# Swapping side chains on a minibinder for an Azospirillum HEPN protein

A phenylalanine sits where a helix gives way to a proline-rich loop in the target, a HEPN domain-containing protein from Azospirillum. Nearby lie an arginine and a second helix that presents several alanines. An 83-residue minibinder is modelled against this site.

Target sequence: MRPATSESSSMAGEALLAWIRVADLDIKAIRNNLFGPDPTADIAAYHCQQAAEKLVKALLLAADIHPPKTHDIEALVDRLPNGHPLLPLIAPLGRFTEFVTSARYPGPDPFADVSSGLSIADVASWLAEIQGVRAEIVRFLEVSP

Starting binder sequence: MTFKSPQELQDYLRSLSLEESFEEVNRIIGNPDSFSLDDSKDMEASPSAIEQLRREGDEAFERGDLATAAFGYVLANAAEARR

Predicted structure:
């Protein structure tokens, strides 16, 4: 008969993997909004924020830290201990917090271009960064999402 | 390898096949599985879209972001080839 703690461990591992899998949906959305026939860099940037947030939450869960309900990636990263090995890799992701709302709502000027003018090449480099962070989290945690 | 100008980088990338140029971008950004030529196949290939990607590459180069610059140019080259 298996002990109850092994079942509890399996459930915690499932929650961790679920966060990575949902982050993967946002990564797919970044790609679709950059590489499709009608690219929308602002929407891709929103999904950069979403993917990064979920990856940091997965890392918090792995460290036995309950992730707070926030979109503020800097606040999430601040919950990791100062000596965490991945901190230098994930701390720059905090800059994506600004994209949680700006691309999804009209600005105050009804005649302004609704596009923020974000560079497709910039957002593509952010996608590469996020994919690299995802890969390193998976390697560090030794999981198979 | 270092590049002294946007044109030097563009010439280097044009000397590669399209597939090789995506592999080179992946090497520059340090993620060998990041992007492929197939990823770009559905992107708009109008003259204005191509010019925008090249301008984005130039702006990234001017700020020292070699990886972003190379990606802008490779996407522009792939789009140009689809015309």
């Amino acid at each position: 008969m298996r002990p109850a703690t092994s079942e509890s461990s399996s459930m915690a591992g499932e929650a961790l993997l679920a966060w990575i899998r949902v982050a993967d949906l946002d990564i797919k959305a970044i790609r679709n909004n950059l590489f499709g026939p009608d690219p929308t860099a602002d929407i891709a940037a929103y999904h950069c924020q979403q993917a990064a947030e979920k990856l940091v939450k997965a890392l918090l869960l792995a460290a036995d830290i309950h992730p707070p309900k926030t979109h503020d990636i800097e606040a999430l990263v601040d919950r990791l201990p100062n000596g965490h090995p991945l901190l230098p890799l994930i701390a720059p992701l905090g800059r994506f917090t600004e994209f949680v709302t700006s691309a999804r709502y009209p600005g105050p000027d009804p005649f302004a271009d609704v596009s923020s003018g974000l560079s497709i090449a910039d957002v593509a480099s952010w996608l590469a960064e996020i994919q690299g962070v995802r890969a390193e989290i998976v390697r560090f945690l030794e999981v198979s999402p | 390898m270092t590049f002294k100008s946007p044109q030097e980088l563009q010439d280097y990338l044009r000397s590669l096949s399209l597939e090789e140029s995506f592999e080179e971008v992946n090497r520059i950004i340090g993620n060998p599985d990041s992007f492929s030529l197939d990823d770009s196949k559905d992107m708009e290939a109008s003259p204005s879209a191509i010019e925008q990607l090249r301008r984005e590459g130039d702006e990234a180069f001017e700020r020292g972001d070699l990886a972003t610059a190379a990606f802008g140019y490779v996407l522009a080259n792939a789009a140009e080839a689809r015309r």

Every structure and binding outcome here is computed, and none is measured. Each variant is made from and compared with the incumbent, the best design so far, and its swaps carry forward only if it takes over. Both chains have an F35, so the chain is always specified.

## Variant 1: D39I

Binder loop residue D39 forms a salt bridge with target R31 and rests against target F35. How does D39I compare with the incumbent in predicted affinity?

Result: It falls far short. No reliable pose emerges. Isoleucine has no charge to offer the arginine, which probably explains the decline.

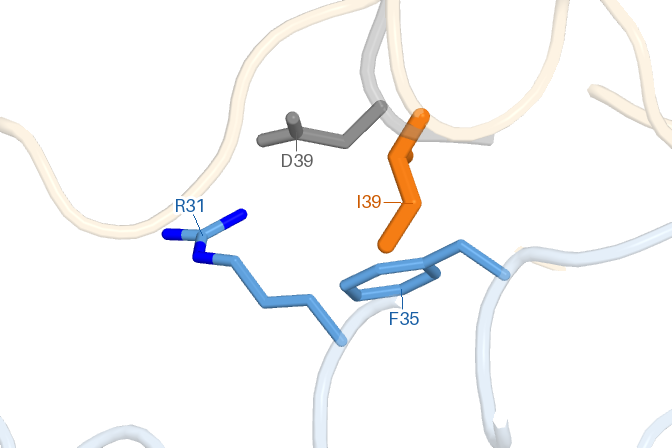
D39I overlaid on the earlier pose, with the old side chain gray, the new one orange, and target R31 and F35 blue. Here and below, any dashes link polar atoms that lie close in one sampled model; the text counts only contacts that most of the models share.

## Variant 2: T68G

T68, in binder helix 4, touches target A121 and D122 and hydrogen-bonds to target S125. Is T68G deleterious to predicted binding?

Result: Yes, severely. The binder cannot be placed with confidence. Glycine lacks threonine's hydroxyl and methyl groups, and it may also loosen the helix.

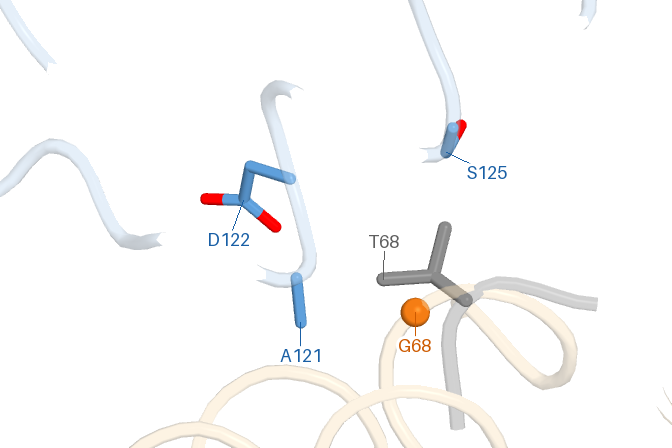
T68G with target A121, D122 and S125.

## Variant 3: E56K

E56, in binder helix 3, lies against target S119 and I120, hydrogen-bonding to that serine and to the backbone of target I120 and A121. Should we expect E56K to boost binding?

Result: No, expect a steep decline. The pose becomes uncertain. A carboxylate suits the free backbone NH groups at the start of a helix, which is probably its role here, and lysine cannot accept such bonds.

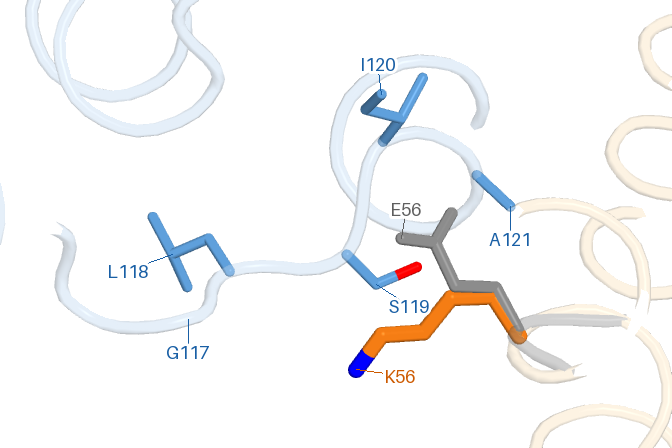
E56K overlaid on the earlier pose, beside target S119, I120 and A121.

## Variant 4: D39Q

D39Q puts a neutral amide in place of the binder aspartate that pairs with target R31. Does predicted binding go up, go down or stay flat?

Result: Down, by a lot. The complex has no dependable pose. Since glutamine and isoleucine both fare badly, the position seems to need negative charge, and polarity alone appears insufficient.

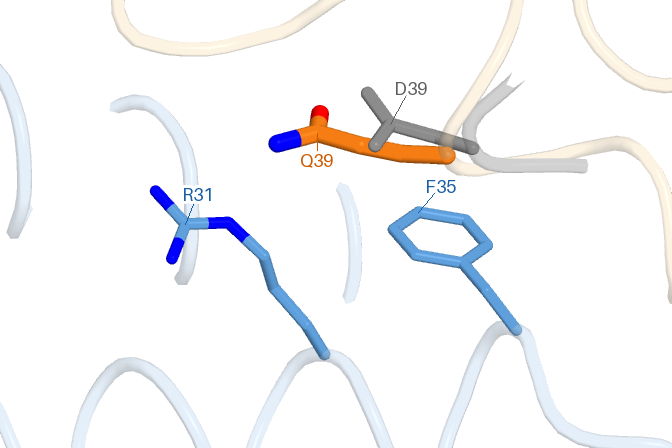
D39Q with target R31 and F35.

## Variant 5: S40V and E44N

In the binder loop, S40 only grazes target F35, and E44 hardly reaches target G36 and P37. How does the variant with S40V and E44N compare with the incumbent?

Result: It is predicted to outperform the incumbent, and both swaps carry forward. V40 packs against target F35, which binder D39 stops touching. N44 makes a backbone-to-backbone hydrogen bond with target G36, and both rests on target P37 and bonds to its backbone. Nonpolar cover for the ring or closer pairing of the loops could explain the gain, but neither swap is tested alone.

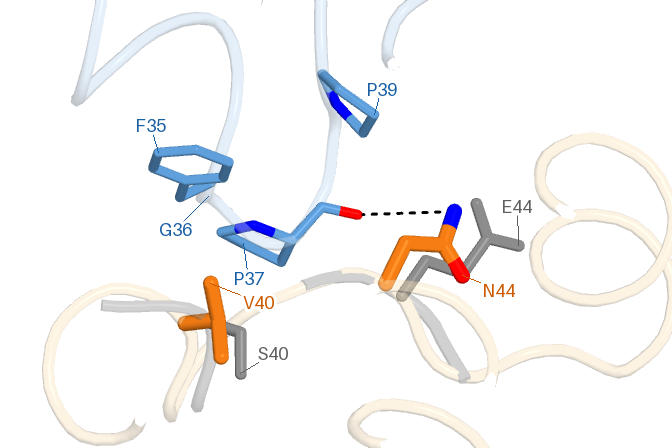
S40V and E44N with target F35, G36, P37 and P39.

## Variant 6: A49M

A49, in binder helix 3, has no consistent contact with the target. Is A49M deleterious to predicted binding?

Result: No, it is highly advantageous, and this variant becomes the incumbent. M49 reaches target P39 and I120, and binder N44 now meets that proline too. The long, flexible side chain likely fills a hydrophobic gap that alanine leaves open.

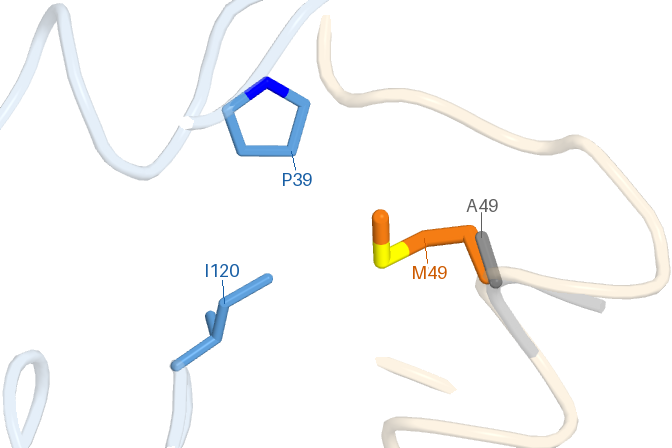
A49M with target P39 and I120.

## Variant 7: M43P

Binder loop residue M43 leans on target F35, and their backbones share a hydrogen bond. Should we expect M43P to boost binding?

Result: No, expect a large decline. P43 only skims target F35, G36 and P37, and binder I29 leaves target A128. Proline lacks an amide hydrogen and restricts the backbone, either of which could undo the pairing.

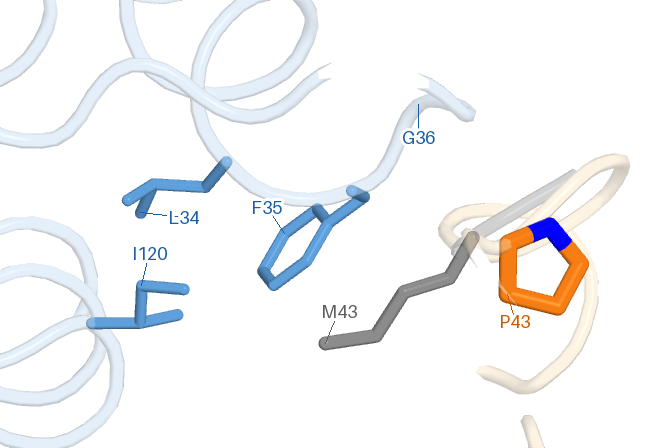
M43P with target L34, F35, G36 and I120.

## Variant 8: E56I

E56I puts a branched hydrocarbon where the binder's glutamate hydrogen-bonds to target S119, I120 and A121. Up, down or flat: how does modelled binding respond?

Result: Sharply down. No trustworthy pose is found. Although target I120 is close, a hydrophobic side chain apparently cannot make up for the hydrogen bonds.

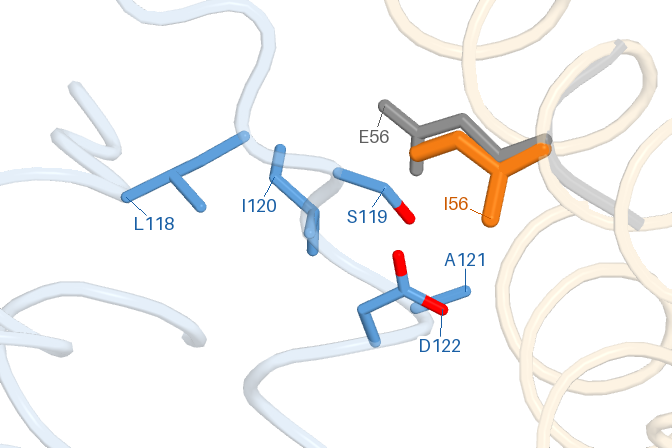
E56I overlaid on the earlier pose, beside target L118 through D122.

## Variant 9: F35M and M43Y

Binder loop residue F35 sits against target F35, L127 and A128, while M43 holds target F35 through packing and a backbone bond. How do F35M and M43Y together compare with the incumbent in predicted affinity?

Result: They fall far short. The binder's placement is unresolved. Reshaping two neighbours of the target's ring may spoil the fit, though the cost cannot be assigned to either swap.

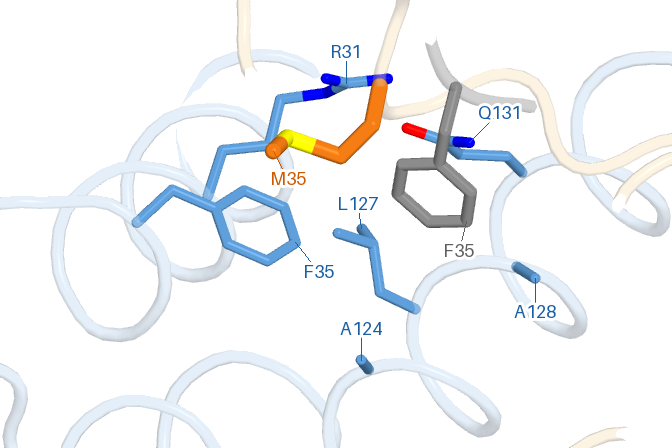
F35M overlaid on the earlier pose, beside target F35, L127 and A128.

## Variant 10: A45I and Y73R

Neither A45 in the binder loop nor Y73 in helix 4 keeps in contact with the target. Is the combination of A45I and Y73R deleterious to predicted binding?

Result: Yes, strongly. The new residues make no lasting contact either, yet binder M43 and N44 lose their backbone bonds to target F35 and G36, and N44 leaves target P39. The effect looks indirect, perhaps through the binder's own packing, and the contacts do not reveal which swap causes it.

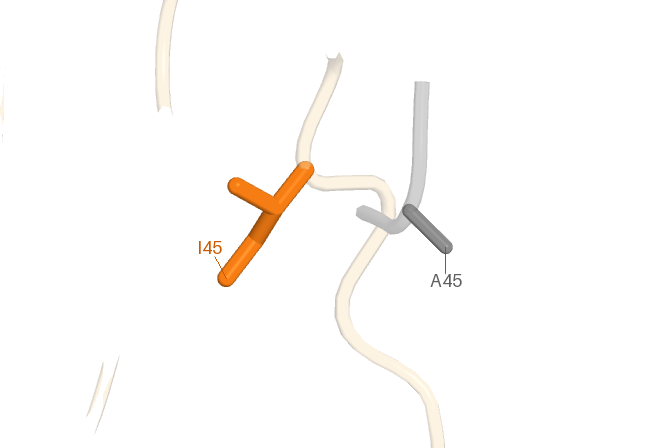
A45I, with no target residue near enough to draw.

## Variant 11: D39E and F71M

Binder D39 pairs with target R31, and F71, in helix 4, lies on target A124 and S125 in the incumbent. Should we expect D39E with F71M to boost binding?

Result: No, expect about the same, so the incumbent stays. E39 keeps the salt bridge, M71 touches target A124 alone, and binder F35 gains contact with that alanine. Each swap plausibly preserves the necessary chemistry, although opposing effects could also cancel.

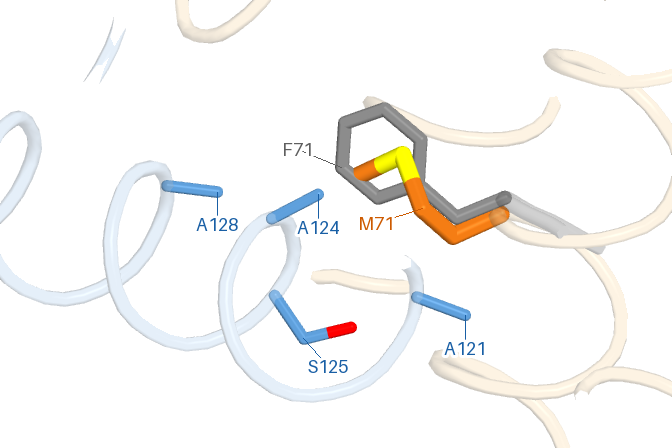
F71M with target A121, A124, S125 and A128.

## Variant 12: F35M and D42R

Binder F35 contacts target F35, L127 and A128, while D42, in the same loop, merely brushes target F35, G36 and P37. With F35M and D42R, is predicted binding up, down or flat?

Result: Far down. M35 retains only target F35, and R42 pairs backbones with target G36. Binder N31 and S34 gain contacts with target A128, as does binder D33 with target Q131. However, target F35 loses its packing with V40 and its backbone bond to M43. The loop seems to settle less favorably, through either swap or both.

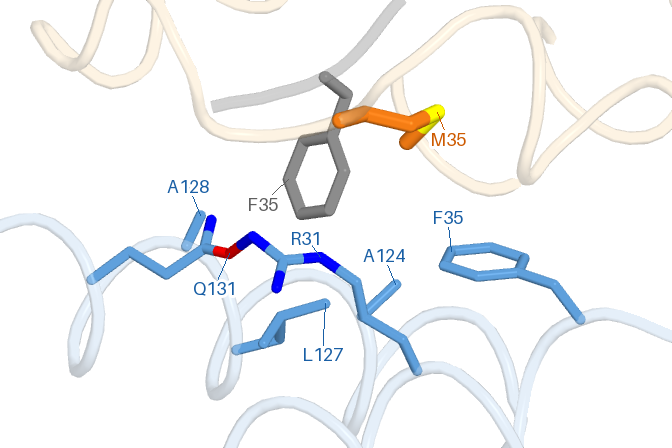
F35M with target F35, L127, A128 and Q131.

## Variant 13: F71I

F71I replaces the binder ring lying on target A124 and S125 with a smaller, branched side chain. How does its predicted affinity compare with the incumbent's?

Result: It outperforms the incumbent and takes its place. I71 keeps the same partners, and binder F35 gains target A124. That contact also appears in variant 11 without a net benefit, so isoleucine's compact fit against the helix may matter more.

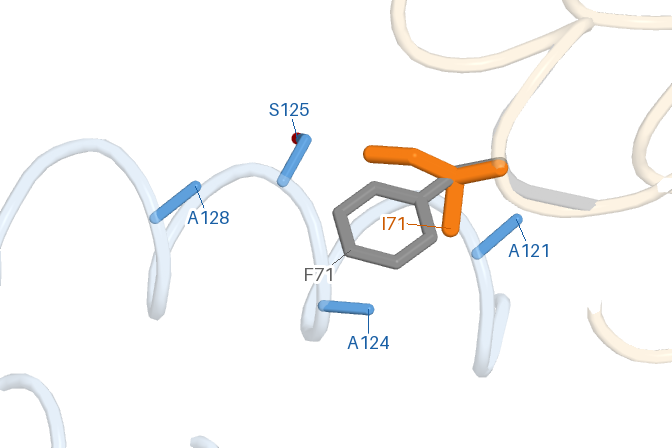
F71I with target A121, A124, S125 and A128.

## Variant 14: E56D and I71L

Binder E56 bonds to target S119 and the backbone just beyond it, while I71 covers target A124 and S125. Is E56D with I71L deleterious to predicted binding?

Result: Yes, it is deleterious. L71 keeps isoleucine's partners, but D56 reaches only target S119. Binder S34 loses its bond to target Q131 and N44 loses target G36 and P39, while M43 picks up that proline. Aspartate's shorter reach is a plausible cause, though leucine may contribute.

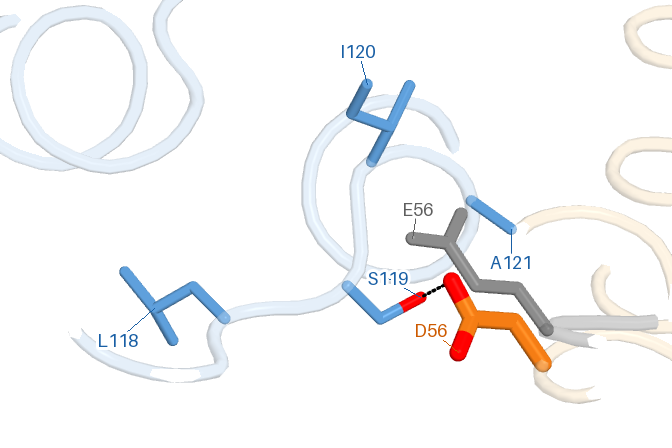
E56D with target L118, S119, I120 and A121.

## Variant 15: I71G

I71G removes the binder side chain that meets target A124 and S125. Should we expect it to boost binding?

Result: No, expect a heavy decline. G71 makes no stable contact and the binder shifts. Its I29 leaves target A128, its F35 leaves target F35, and M43 loses its backbone bond. Binder S34 bonds to the backbone of target A128, and binder D33 lands on target A135, near the like charge of target E136. Nonpolar bulk at position 71 probably keeps the interface aligned.

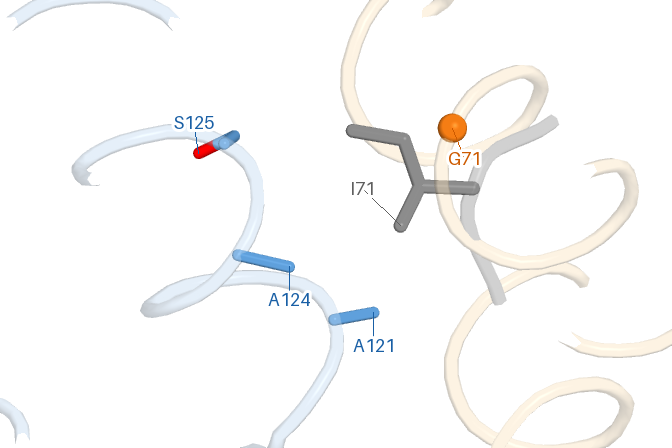
I71G with target A121, A124 and S125.

## Variant 16: F35D

Binder F35 now nestles among target F35, A124 and A128. Does F35D send computed binding up or down, or leave it flat?

Result: Down. D35 finds no steady partner, and binder S34 loses its backbone bond to target Q131. A short, charged side chain presumably prefers water to this nonpolar patch.

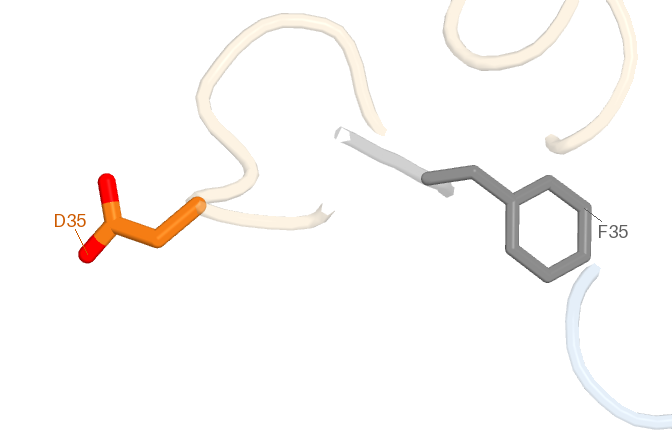
F35D, with the old binder overlaid on the new pose and no target residue near enough to draw.

## Variant 17: T68K

Binder T68 fits against target A121 and D122 and hydrogen-bonds to target S125. How does T68K compare with the incumbent in predicted affinity?

Result: It falls far short. K68 forms a salt bridge with target D122 and touches target S125, but the bond to that serine and the contact with target A121 disappear. Binder N44 also loses its bonds to target G36 and P37 and its contact with target P39. Together with T68G, this suggests that a small, close-fitting hydrogen-bonding group is worth more here than a charge pair.

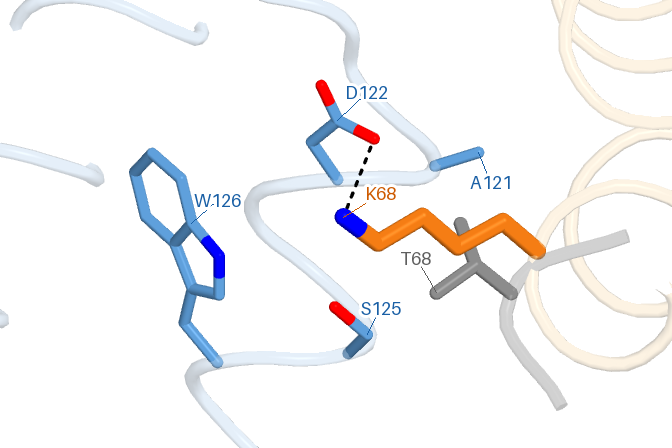
T68K with target A121, D122, S125 and W126.

## Variant 18: D42E and E56L

Binder D42 lightly touches target F35, G36 and P37, whereas E56 hydrogen-bonds to target S119, I120 and A121. Is D42E with E56L deleterious to predicted binding?

Result: Yes, markedly so. No convincing pose results. Leucine cannot reproduce glutamate's bonds and, given E56I, is the likelier cause, but neither swap is isolated.

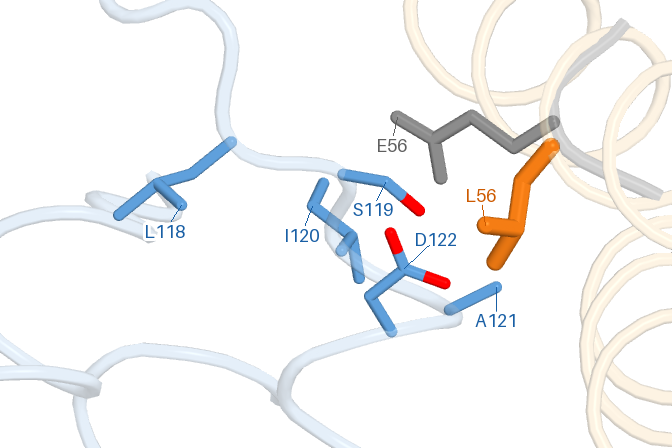
E56L overlaid on the earlier pose, beside target L118 through D122.

## Variant 19: F35L and E56L

Binder F35 packs among target F35, A124 and A128, and E56 bonds to target S119 and the adjoining backbone. Should we expect F35L with E56L to boost binding?

Result: No, expect a major decline. The pose is too uncertain to read contacts from. Losing the glutamate could be enough to explain this, so the effect of F35L itself remains unknown.

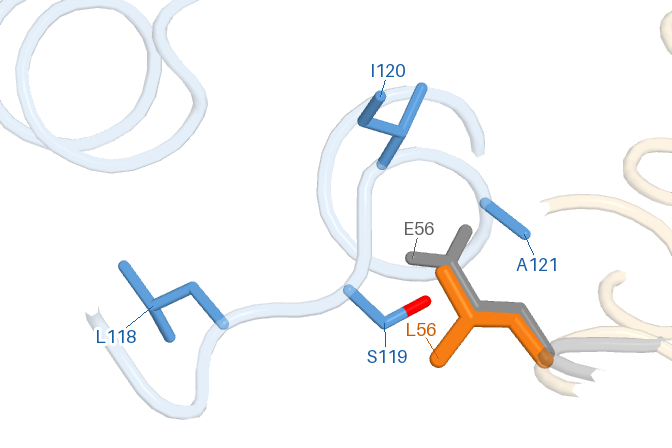
E56L overlaid on the earlier pose, beside target L118 through A121.

## The final design

The best design overall is variant 13, which carries S40V, E44N, A49M and F71I. Its interface is confidently modelled, and it is predicted to bind far better than the start.

Final binder sequence: MTFKSPQELQDYLRSLSLEESFEEVNRIIGNPDSFSLDDVKDMNASPSMIEQLRREGDEAFERGDLATAAIGYVLANAAEARR

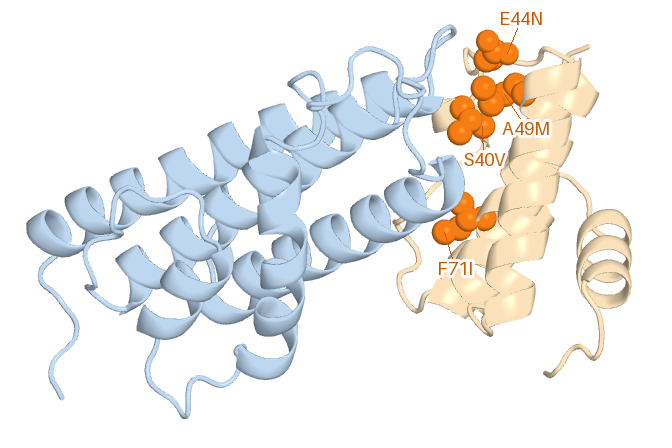
The final complex, with the target pale blue, the binder pale orange, and side chains that differ from the start as orange spheres.

## What this target wants from a binder

The predictions favor nonpolar cover around target F35, supplied by binder F35, V40, M43 and L75, along with backbone pairing from binder M43 and N44 to target F35 and G36. They also favor a long hydrophobic side chain at binder position 49, reaching target P39 and I120, and a compact one at 71, where isoleucine does best of those tried.

Among the binder's polar positions, they favor an acid at 39 facing target R31, glutamate at 56 for target S119 and the neighbouring backbone, and threonine at 68 for target S125.

They disfavor removing those acids, placing aspartate at binder position 35, proline at 43 or lysine at 68, and trimming 68 or 71 to glycine. Even swaps at binder residues that do not contact the target deserve caution, because they can undo the modelled backbone pairing between the loops.